Sequence variants of a nanobody against a CheY-like receiver protein

The target was a CheY chemotaxis protein or CheY-like receiver (REC) domain from Cyclobacteriaceae.

Target sequence: MKNKKVLIVDDNALNRRVFENVIGHNYFFESASDGMEAIEMLRKNSYDIVLMDIQMPKLDGISCLKIIKEEEITDIPIIAISAYSNQGDREYFLSTGFDDFIAKPVKPKDLLETIHHHLQPGMPPAAGKENEPDNEADLNESVIHQLLKYHNLDNIKAVYHDFLEEAESLTEEIKNLAELKKFEEIGEKLHILKGNSGTLGVFVIHKATAGFEKKIKQSSHNDIQKDIAQLEEGLKTYRKLIENDKIFTKYE

Starting nanobody (the binder, numbered sequentially along its chain): QVQLQESGGGLVQAGGSLRLSCAASEHTFSSYDVGWFRQAPGKEREFVAAINSDGDSTYYADSVKGRFTISRDNAKRTQYLQMSSLKPEDTAVYYCAAGLLNFYFGGPFLGLYWGQGTQVTVSS

In silico complex, binder last:
């Protein structure tokens, strides 16, 4: 008998109908037609897993995920569904915090197996690690691969070098603001770094800024010097990664 | 490092026109795609228009197609948004952005550097 409930989020009525038909044999479900409706439903109701379409017109699935994580609306598995493109796209979506990824066109067997996997009671500790970015990955090169579809390599190099300079400047501002105890302004700088590092796939900076920003939002200032040191270490790592354009030579 | 400054906002009657400008700092402006976003009170920031680094490809939100035109002049490090047939629902703070076109992340444009914003108010 059914004992688990799936939230299906997709702006295309035909896609929703297909998922409902496949899922409804094994699970209870409810459906949302956009990310804003999904967030509203998650705040009001309990679900065991979310199927989240990435490409939606009002609030896309990545932005929806960001709101869910930032507001701690739920901690249930959230599975990305998107048009299949390449391995880099999969790695990127998983790095943003989705627990798994299913490429369109969705095969019913793969959908049900993925849902079943994430709903298993007593799931092995490694299951969460399957959906987390590699802690040793400092840069998501899949983002570079995606950008090369629309941009030449010299432009991409310039953007990544400009980000290093911006990140260094913002970090110096954060250090000065910490001396002045202007914590709200620190949060504003961290938000910029978090957004741009996420967009460029600079994991070493993104992880440091996301953790630091969360503490600032919670008014937790006890370890601010430790948070600054972690950000500075991330900057050193990033500078070394792009120094002499070494990481870009493979894309010639 | 990339700094952007909007100008050209103001009050205009419905059916009117405005031209927004966005000037970029010295850097590698020609390496970036550029675009415009807007944010009405109480709403999320939304994409309006983008143009690629070479200036030969343009993209528009459905709500502004046929009414707005984006252009850029790389020699002047400036981009422009020509807005025509303005409606009260176009009232917002308009932000210029330098970033990268990317169609896999829920929209055509990933903004990296942002201007301060310029208010556009369309009266009925």
């Amino acid at each position: 008998m059914k004992n688990k409930k799936v939230l299906i989020v997709d702006d295309n009525a035909l896609n929703r109908r297909v998922f409902e038909n496949v899922i409804g044999h094994n699970y209870f479900f409810e459906s949302a037609s956009d990310g804003m409706e999904a967030i509203e439903m998650l705040r009001k109701n309990s679900y065991d897993i979310v199927l989240m379409d990435i490409q939606m017109p009002k609030l896309d699935g990545i932005s929806c995920l960001k709101i869910i994580k930032e507001e701690e609306i739920t901690d249930i598995p959230i599975i990305a569904i998107s048009a299949y493109s390449n391995q880099g796209d999969r790695e990127y979506f998983l790095s943003t915090g989705f627990d798994d990824f299913i490429a369109k066109p969705v095969k019913p067997k793969d959908l049900l197996e993925t849902i079943h996997h994430h709903l298993q009671p007593g799931m092995p500790p490694a299951a969460g690690k399957e959906n987390e970015p590699d802690n040793e990955a400092d840069l998501n090169e899949s983002v570079i691969h995606q950008l090369l579809k629309y941009h030449n390599l010299d432009n991409i190099k310039a953007v990544y070098h400009d980000f290093l300079e911006e990140a260094e400047s913002l970090t110096e501002e954060i250090k000065n603001l910490a001396e002045l105890k202007k914590f709200e302004e620190i949060g504003e700088k961290l938000h910029i770094l978090k957004g741009n590092s996420g967009t460029l796939g600079v994991f070493v900076i993104h992880k440091a800024t996301a953790g630091f920003e969360k503490k600032i939002k919670q008014s937790s200032h006890n370890d601010i010097q430790k948070d600054i040191a972690q950000l500075e270490e991330g900057l050193k790592t990033y500078r070394k990664l792009i120094e002499n354009d070494k990481i870009f030579t493979k894309y010639e | 490092q990339v700094q952007l400054q909007e100008s050209g906002g103001g009050l205009v009657q419905a059916g009117g026109s405005l031209r927004l400008s966005c000037a970029a700092s010295e850097h590698t402006f020609s390496s970036y795609d550029v675009g415009w976003f807007r944010q009405a009170p109480g709403k999320e920031r939304e994409f309006v228009a983008a143009i690629n680094s070479d200036g030969d490809s343009t993209y528009y939100a459905d709500s502004v197609k046929g009414r707005f035109t984006i252009s850029r002049d790389n020699a002047k490090r400036t981009q422009y948004l020509q807005m025509s047939s303005l409606k009260p629902e176009d009232t917002a703070v308009y932000y210029c952005a330098a970033g990268l076109l990317n169609f896999y992340f829920g929209g055509p444009f990933l903004g990296l550097y942002w201007g301060q914003g310029t208010q556009v108010t369309v009266s009925s």

All structures and the effects of all sequence changes were inferred from computational predictions rather than measured.

(1) The first variant carried S31T+L100P. In the starting nanobody, the initial working design, S31 in CDR1 rested against target N155, and L100 in CDR3 lay among target L147, H151 and V159. The swaps were predicted to make the nanobody bind worse and were dropped. The variant could not be placed reliably on the target. Proline may have removed nonpolar packing or constrained the loop, although neither swap was tested alone.

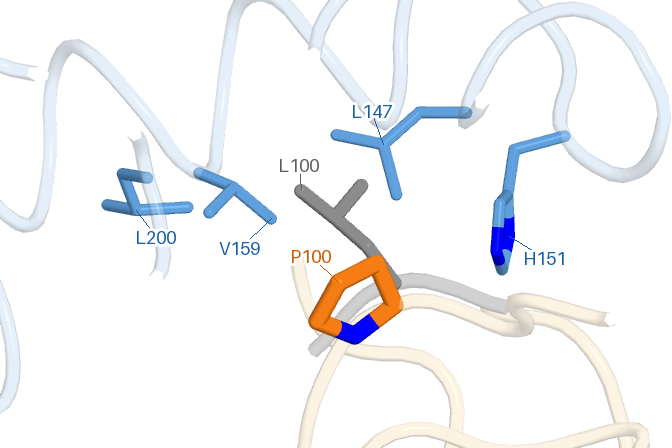
Binder L100P beside target L147, H151, V159 and L200, with the old side chain gray, the new one orange and target residues blue. In every panel, a dashed line is a polar contact in that particular model; the discussion ignores those that don't recur across predictions.

(2) N102I+L112D altered two CDR3 positions. Binder N102 only grazed target Q146 and L147, whereas L112 contacted target N196, T199 and L200 and formed a backbone hydrogen bond to N196. The binder bearing these swaps was expected to stick less well than the working design, which was retained. No dependable binding geometry emerged. A plausible cost was placing a charged aspartate where leucine had covered a partly nonpolar surface.

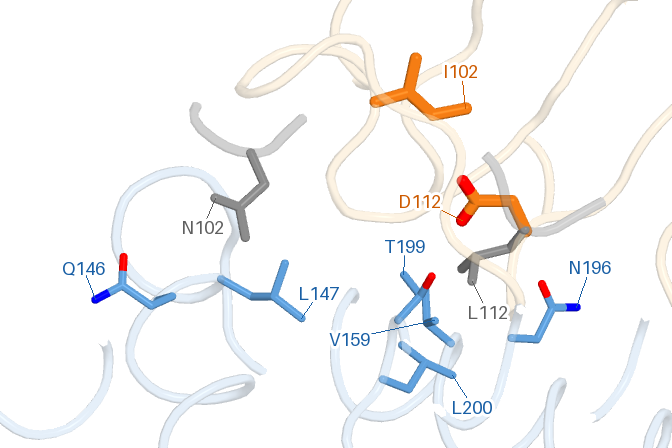
Binder N102I+L112D with target Q146, L147, N196, T199 and L200.

(3) P108A replaced a CDR3 proline that had no consistent contact with the target. The variant was predicted to bind more strongly and became the working design. Alanine made no consistent contact either, but the nanobody shifted on the target. Direct contacts did not explain the gain; releasing proline's backbone constraint may have let the loop settle more favorably.

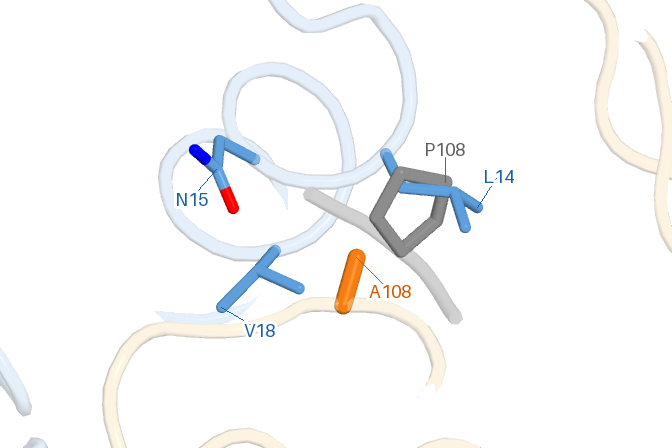
Binder P108A with target L14, N15 and V18.

(4) Y59F+L101I combined a swap at CDR2 Y59, which had no persistent target partner, with one at CDR3 L101, which formed a backbone hydrogen bond to target H151. Of the two designs, the better predicted binder was by far the working design, and it was kept. The variant's placement was uncertain. Isoleucine branches close to the backbone and might have disturbed that bond, but loss of the tyrosine hydroxyl could also have mattered.

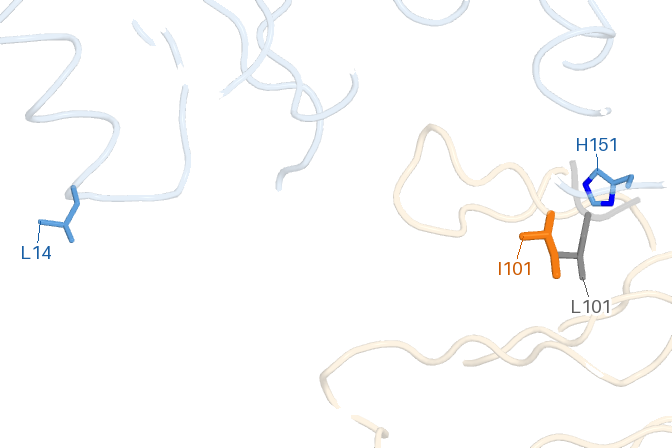
Binder L101I with target L14 and H151.

(5) L100G+L110E replaced two CDR3 leucines, L100 against target L147, H151 and V159, and L110 against target T199. The pair made computed binding far worse and was discarded. New contacts could not be assigned with confidence. Glycine offers no side chain for packing and glutamate is costly to bury, so either swap could have undermined a nonpolar contact.

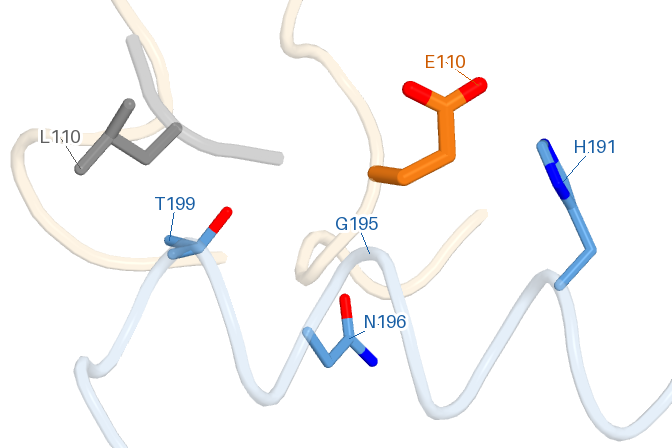
Binder L110E with target H191, G195, N196 and T199.

(6) F103R+F105W changed two CDR3 phenylalanines. Binder F103 leaned on target Y150, while F105 had no regular partner. The binder bearing both swaps was predicted to stick far less well than the working design, which stayed in place. It adopted no well-defined orientation. Loss of aromatic packing against target Y150 or crowding by the larger tryptophan may have been responsible.

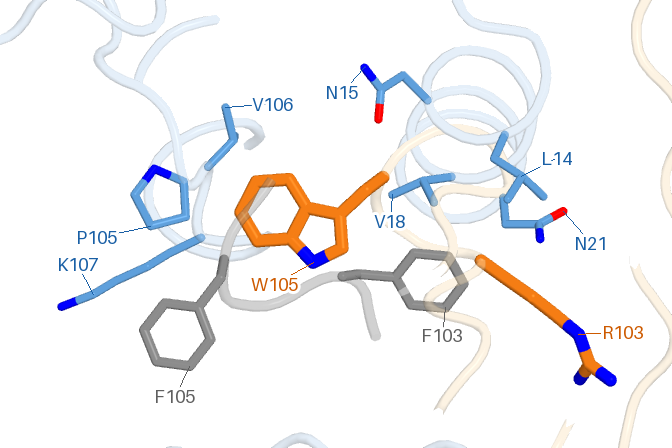
Binder F103R+F105W with target L14, N15, V18, N21, P105, V106 and K107.

(7) Y32L+D33Y changed neighboring CDR1 residues. Binder Y32 lay against target V159 and D162 and hydrogen-bonded to D162, while D33 brushed target H151. The variant was modelled as binding far less strongly than the working design and was set aside. Its interface remained unresolved. Leucine cannot reproduce a tyrosine hydroxyl's hydrogen bond, a possible cause, though added bulk at binder position 33 may have contributed.

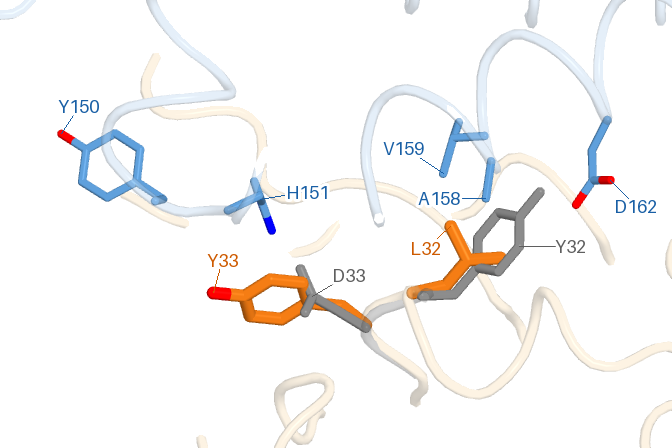
Binder Y32L+D33Y with target Y150, H151, A158, V159 and D162.

(8) D54S removed a negative charge from a CDR2 position without sustained target contact. Neither design was clearly the better predicted binder, so the working design kept D54. Serine also found no lasting partner, consistent with a side chain that contributed little to the interface.

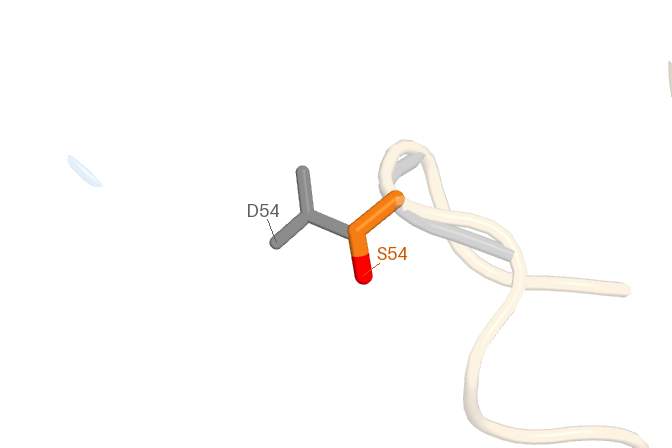
Binder D54S, with no target residue near enough to be drawn.

(9) S31L replaced the CDR1 serine that touched and hydrogen-bonded to target N155. This single swap made predicted binding far worse and was not kept. No reliable complex was obtained. Leucine is larger than serine and has no hydroxyl, suggesting that the surface around target N155 suited a compact, polar neighbor.

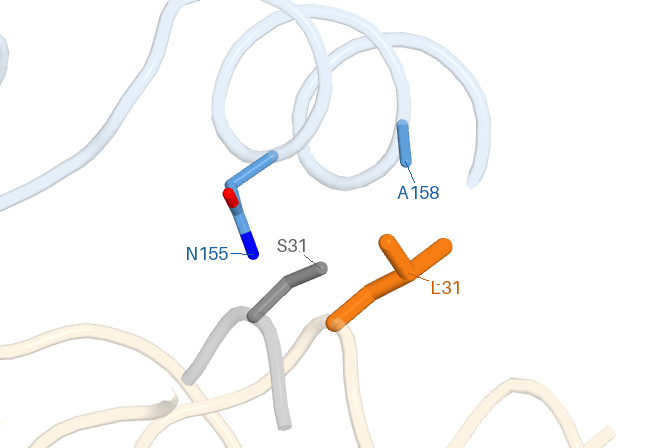
Binder S31L with target N155 and A158.

(10) L100F+F103Y enlarged two CDR3 residues, L100 at target L147, H151 and V159, and F103 at target Y150. The binder bearing them was expected to stick less well than the working design, which was retained. F100 kept the leucine's partners and also reached target L200, and Y103 still met Y150, but a hydrogen bond between binder S53 and target N155 disappeared. The extra bulk may have altered the fit elsewhere, outweighing the added contact.

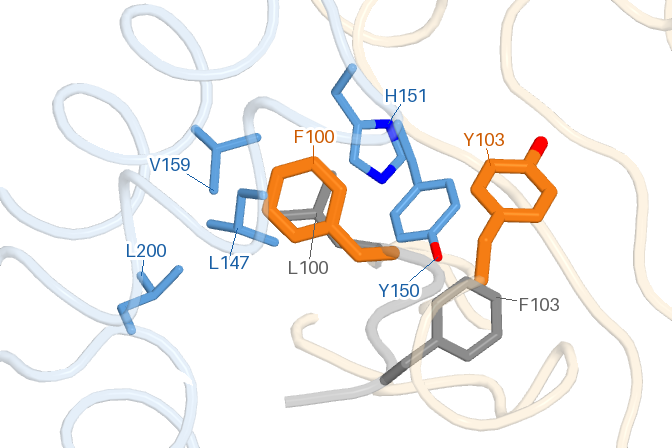
Binder L100F+F103Y with target L147, Y150, H151, V159 and L200.

(11) Y32N+Y104M replaced two tyrosines. CDR1 Y32 contacted target V159 and hydrogen-bonded to D162, and CDR3 Y104 rested on target Q146. The variant's predicted binding was far weaker than that of the working design, and it was dropped. Its position on the target was uncertain. As in variant 7, losing the ring and hydroxyl of binder Y32 was a plausible cause, but again a second swap prevented attribution.

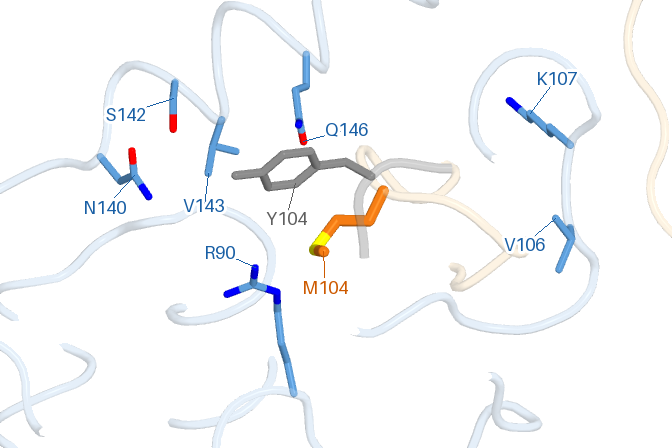
Binder Y104M with target R90, V106, K107, N140, S142, V143 and Q146.

(12) D33G+Y104F removed the CDR1 side chain that skimmed target H151 and the hydroxyl of the CDR3 tyrosine beside target Q146. Of the two designs, the better computed binder was the working design, which was kept. The variant gave no trustworthy contacts. Preserving the ring at binder position 104 was insufficient in this pair; the hydroxyl may have mattered, or glycine may have loosened CDR1.

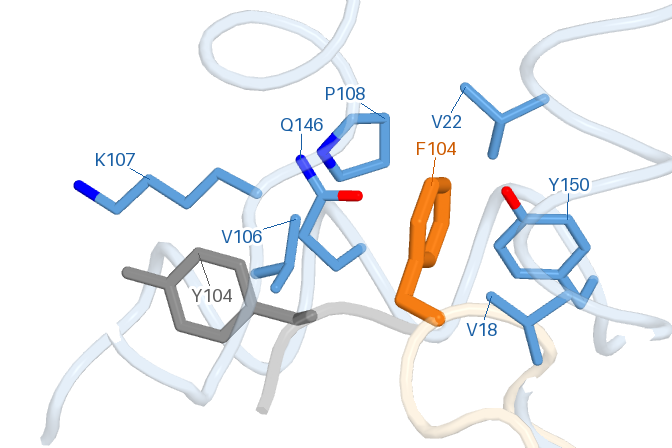
Binder Y104F with target V18, V22, V106, K107, P108, Q146 and Y150.

(13) S31T+F105L added a methyl group to the CDR1 serine bonded to target N155 and replaced a CDR3 phenylalanine lacking a stable partner. The swaps improved predicted binding and joined P108A in the working design. T31 lay against target N155 with a backbone hydrogen bond, and L105 lightly touched target I62. The nanobody shifted: its V2 and H27 replaced T28 against target D162, with H27 forming a hydrogen bond, while binder S53 lost its bond to N155. The gain may have come from this rearrangement, but could not be assigned to either swap. Threonine's acceptance here pointed toward L100P as the liability in variant 1.

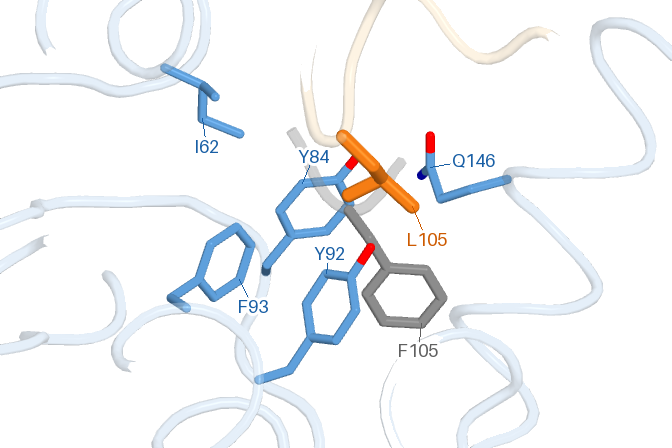
Binder F105L with target I62, Y84, Y92, F93 and Q146.

(14) Y32R+Y104L replaced binder Y32, which touched target V159 and hydrogen-bonded to D162, and binder Y104, now against target Y84 and Q146. The resulting binder was predicted to stick far less well than the working design and was discarded. No convincing arrangement was found. Although arginine could in principle pair with target D162, the result suggested that one or both tyrosines supplied a fit that the replacements could not.

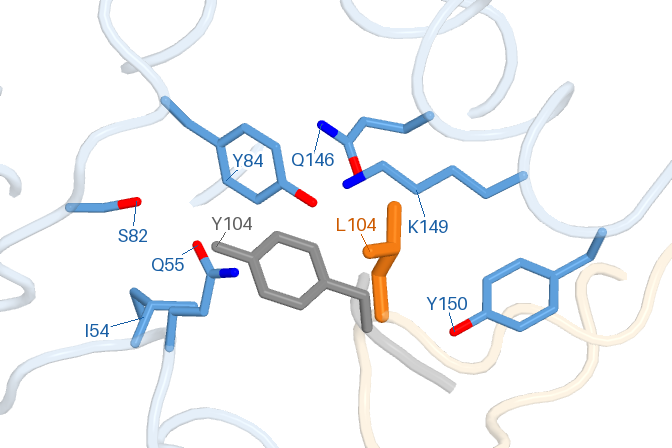
Binder Y104L with target I54, Q55, S82, Y84, Q146, K149 and Y150.

(15) D54N+L101R changed CDR2 D54, still without a regular partner, and CDR3 L101, with its backbone hydrogen bond to target H151. The variant was computed to bind more strongly and became the working design. N54 remained unengaged, whereas R101 kept the backbone bond and lay against target Y150 and H151. Binder N102 gained a hydrogen bond to target Y92, and binder F103 gained a backbone bond to target Q146 and contact with K149. Arginine's long side chain and flat charged end suit aromatic neighbors, making L101R the likelier contributor, although it was not isolated.

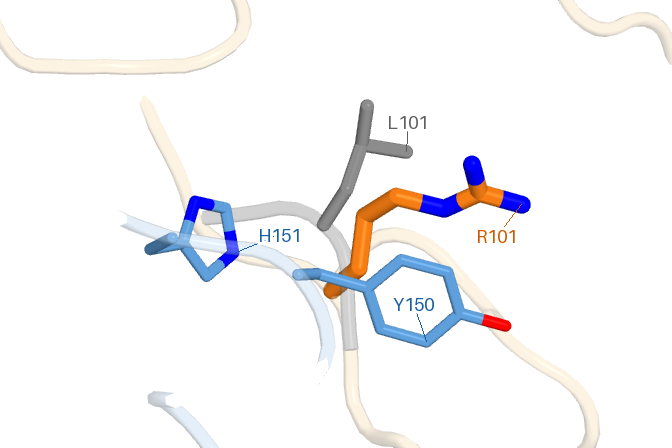
Binder L101R with target Y150 and H151.

(16) F103Y added a hydroxyl to the CDR3 residue that sat against target Q146, K149 and Y150 and formed a backbone hydrogen bond to Q146. The better predicted binder was, by a wide margin, the working design, so F103 stayed. The variant could not be positioned confidently. The hydroxyl may have crowded the site or been buried without a partner, which could also have contributed to the decline in variant 10.

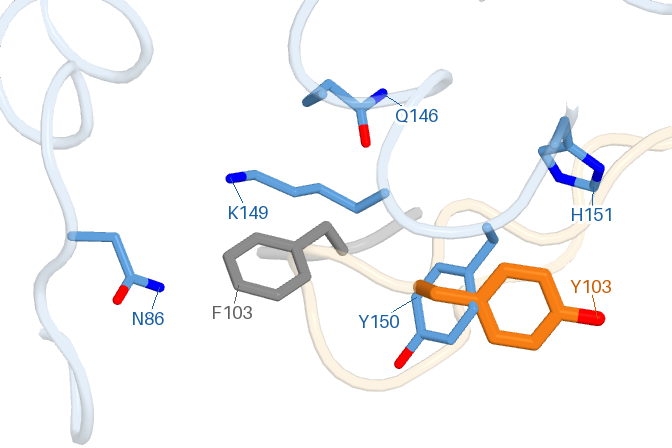
Binder F103Y with target N86, Q146, K149, Y150 and H151.

The best design overall was variant 15, carrying S31T+D54N+L101R+F105L+P108A. It was predicted to bind far better than the starting nanobody, with a confidently modelled interface.

Final sequence: QVQLQESGGGLVQAGGSLRLSCAASEHTFSTYDVGWFRQAPGKEREFVAAINSNGDSTYYADSVKGRFTISRDNAKRTQYLQMSSLKPEDTAVYYCAAGLRNFYLGGAFLGLYWGQGTQVTVSS

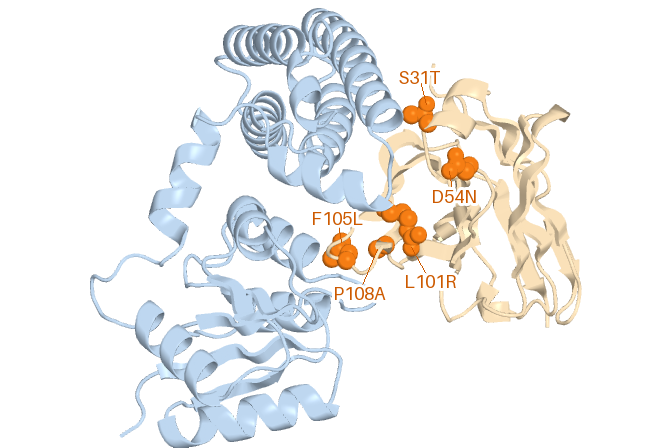
The final complex, with the target pale blue, the binder pale orange and side chains that differ from the start as orange spheres.

Taken together, the predictions favored a binder whose CDR3 covered the target surface around Q146 to H151. This called for leucine at binder position 100 against target L147, H151 and V159, arginine at 101 against Y150 and H151, and phenylalanine at 103 against Q146, K149 and Y150. In the final model, binder Y104 hydrogen-bonded to target D89 and contacted Y92, F93 and Q146, while binder L105 reached target D60 and I62. Binder L110 and L112 supplied nonpolar contacts around target T199. In CDR1, the favored residues were a small polar one at 31, beside target N155, and tyrosine at 32, sharing target D162 with binder H27. Away from direct contacts, alanine was preferred to proline at binder position 108, and position 54 tolerated small polar alternatives.

The predictions most clearly disfavored S31L and F103Y, each tested alone. Paired swaps argued less directly against replacing binder Y32, L100 or Y104, or putting acidic side chains at 110 and 112.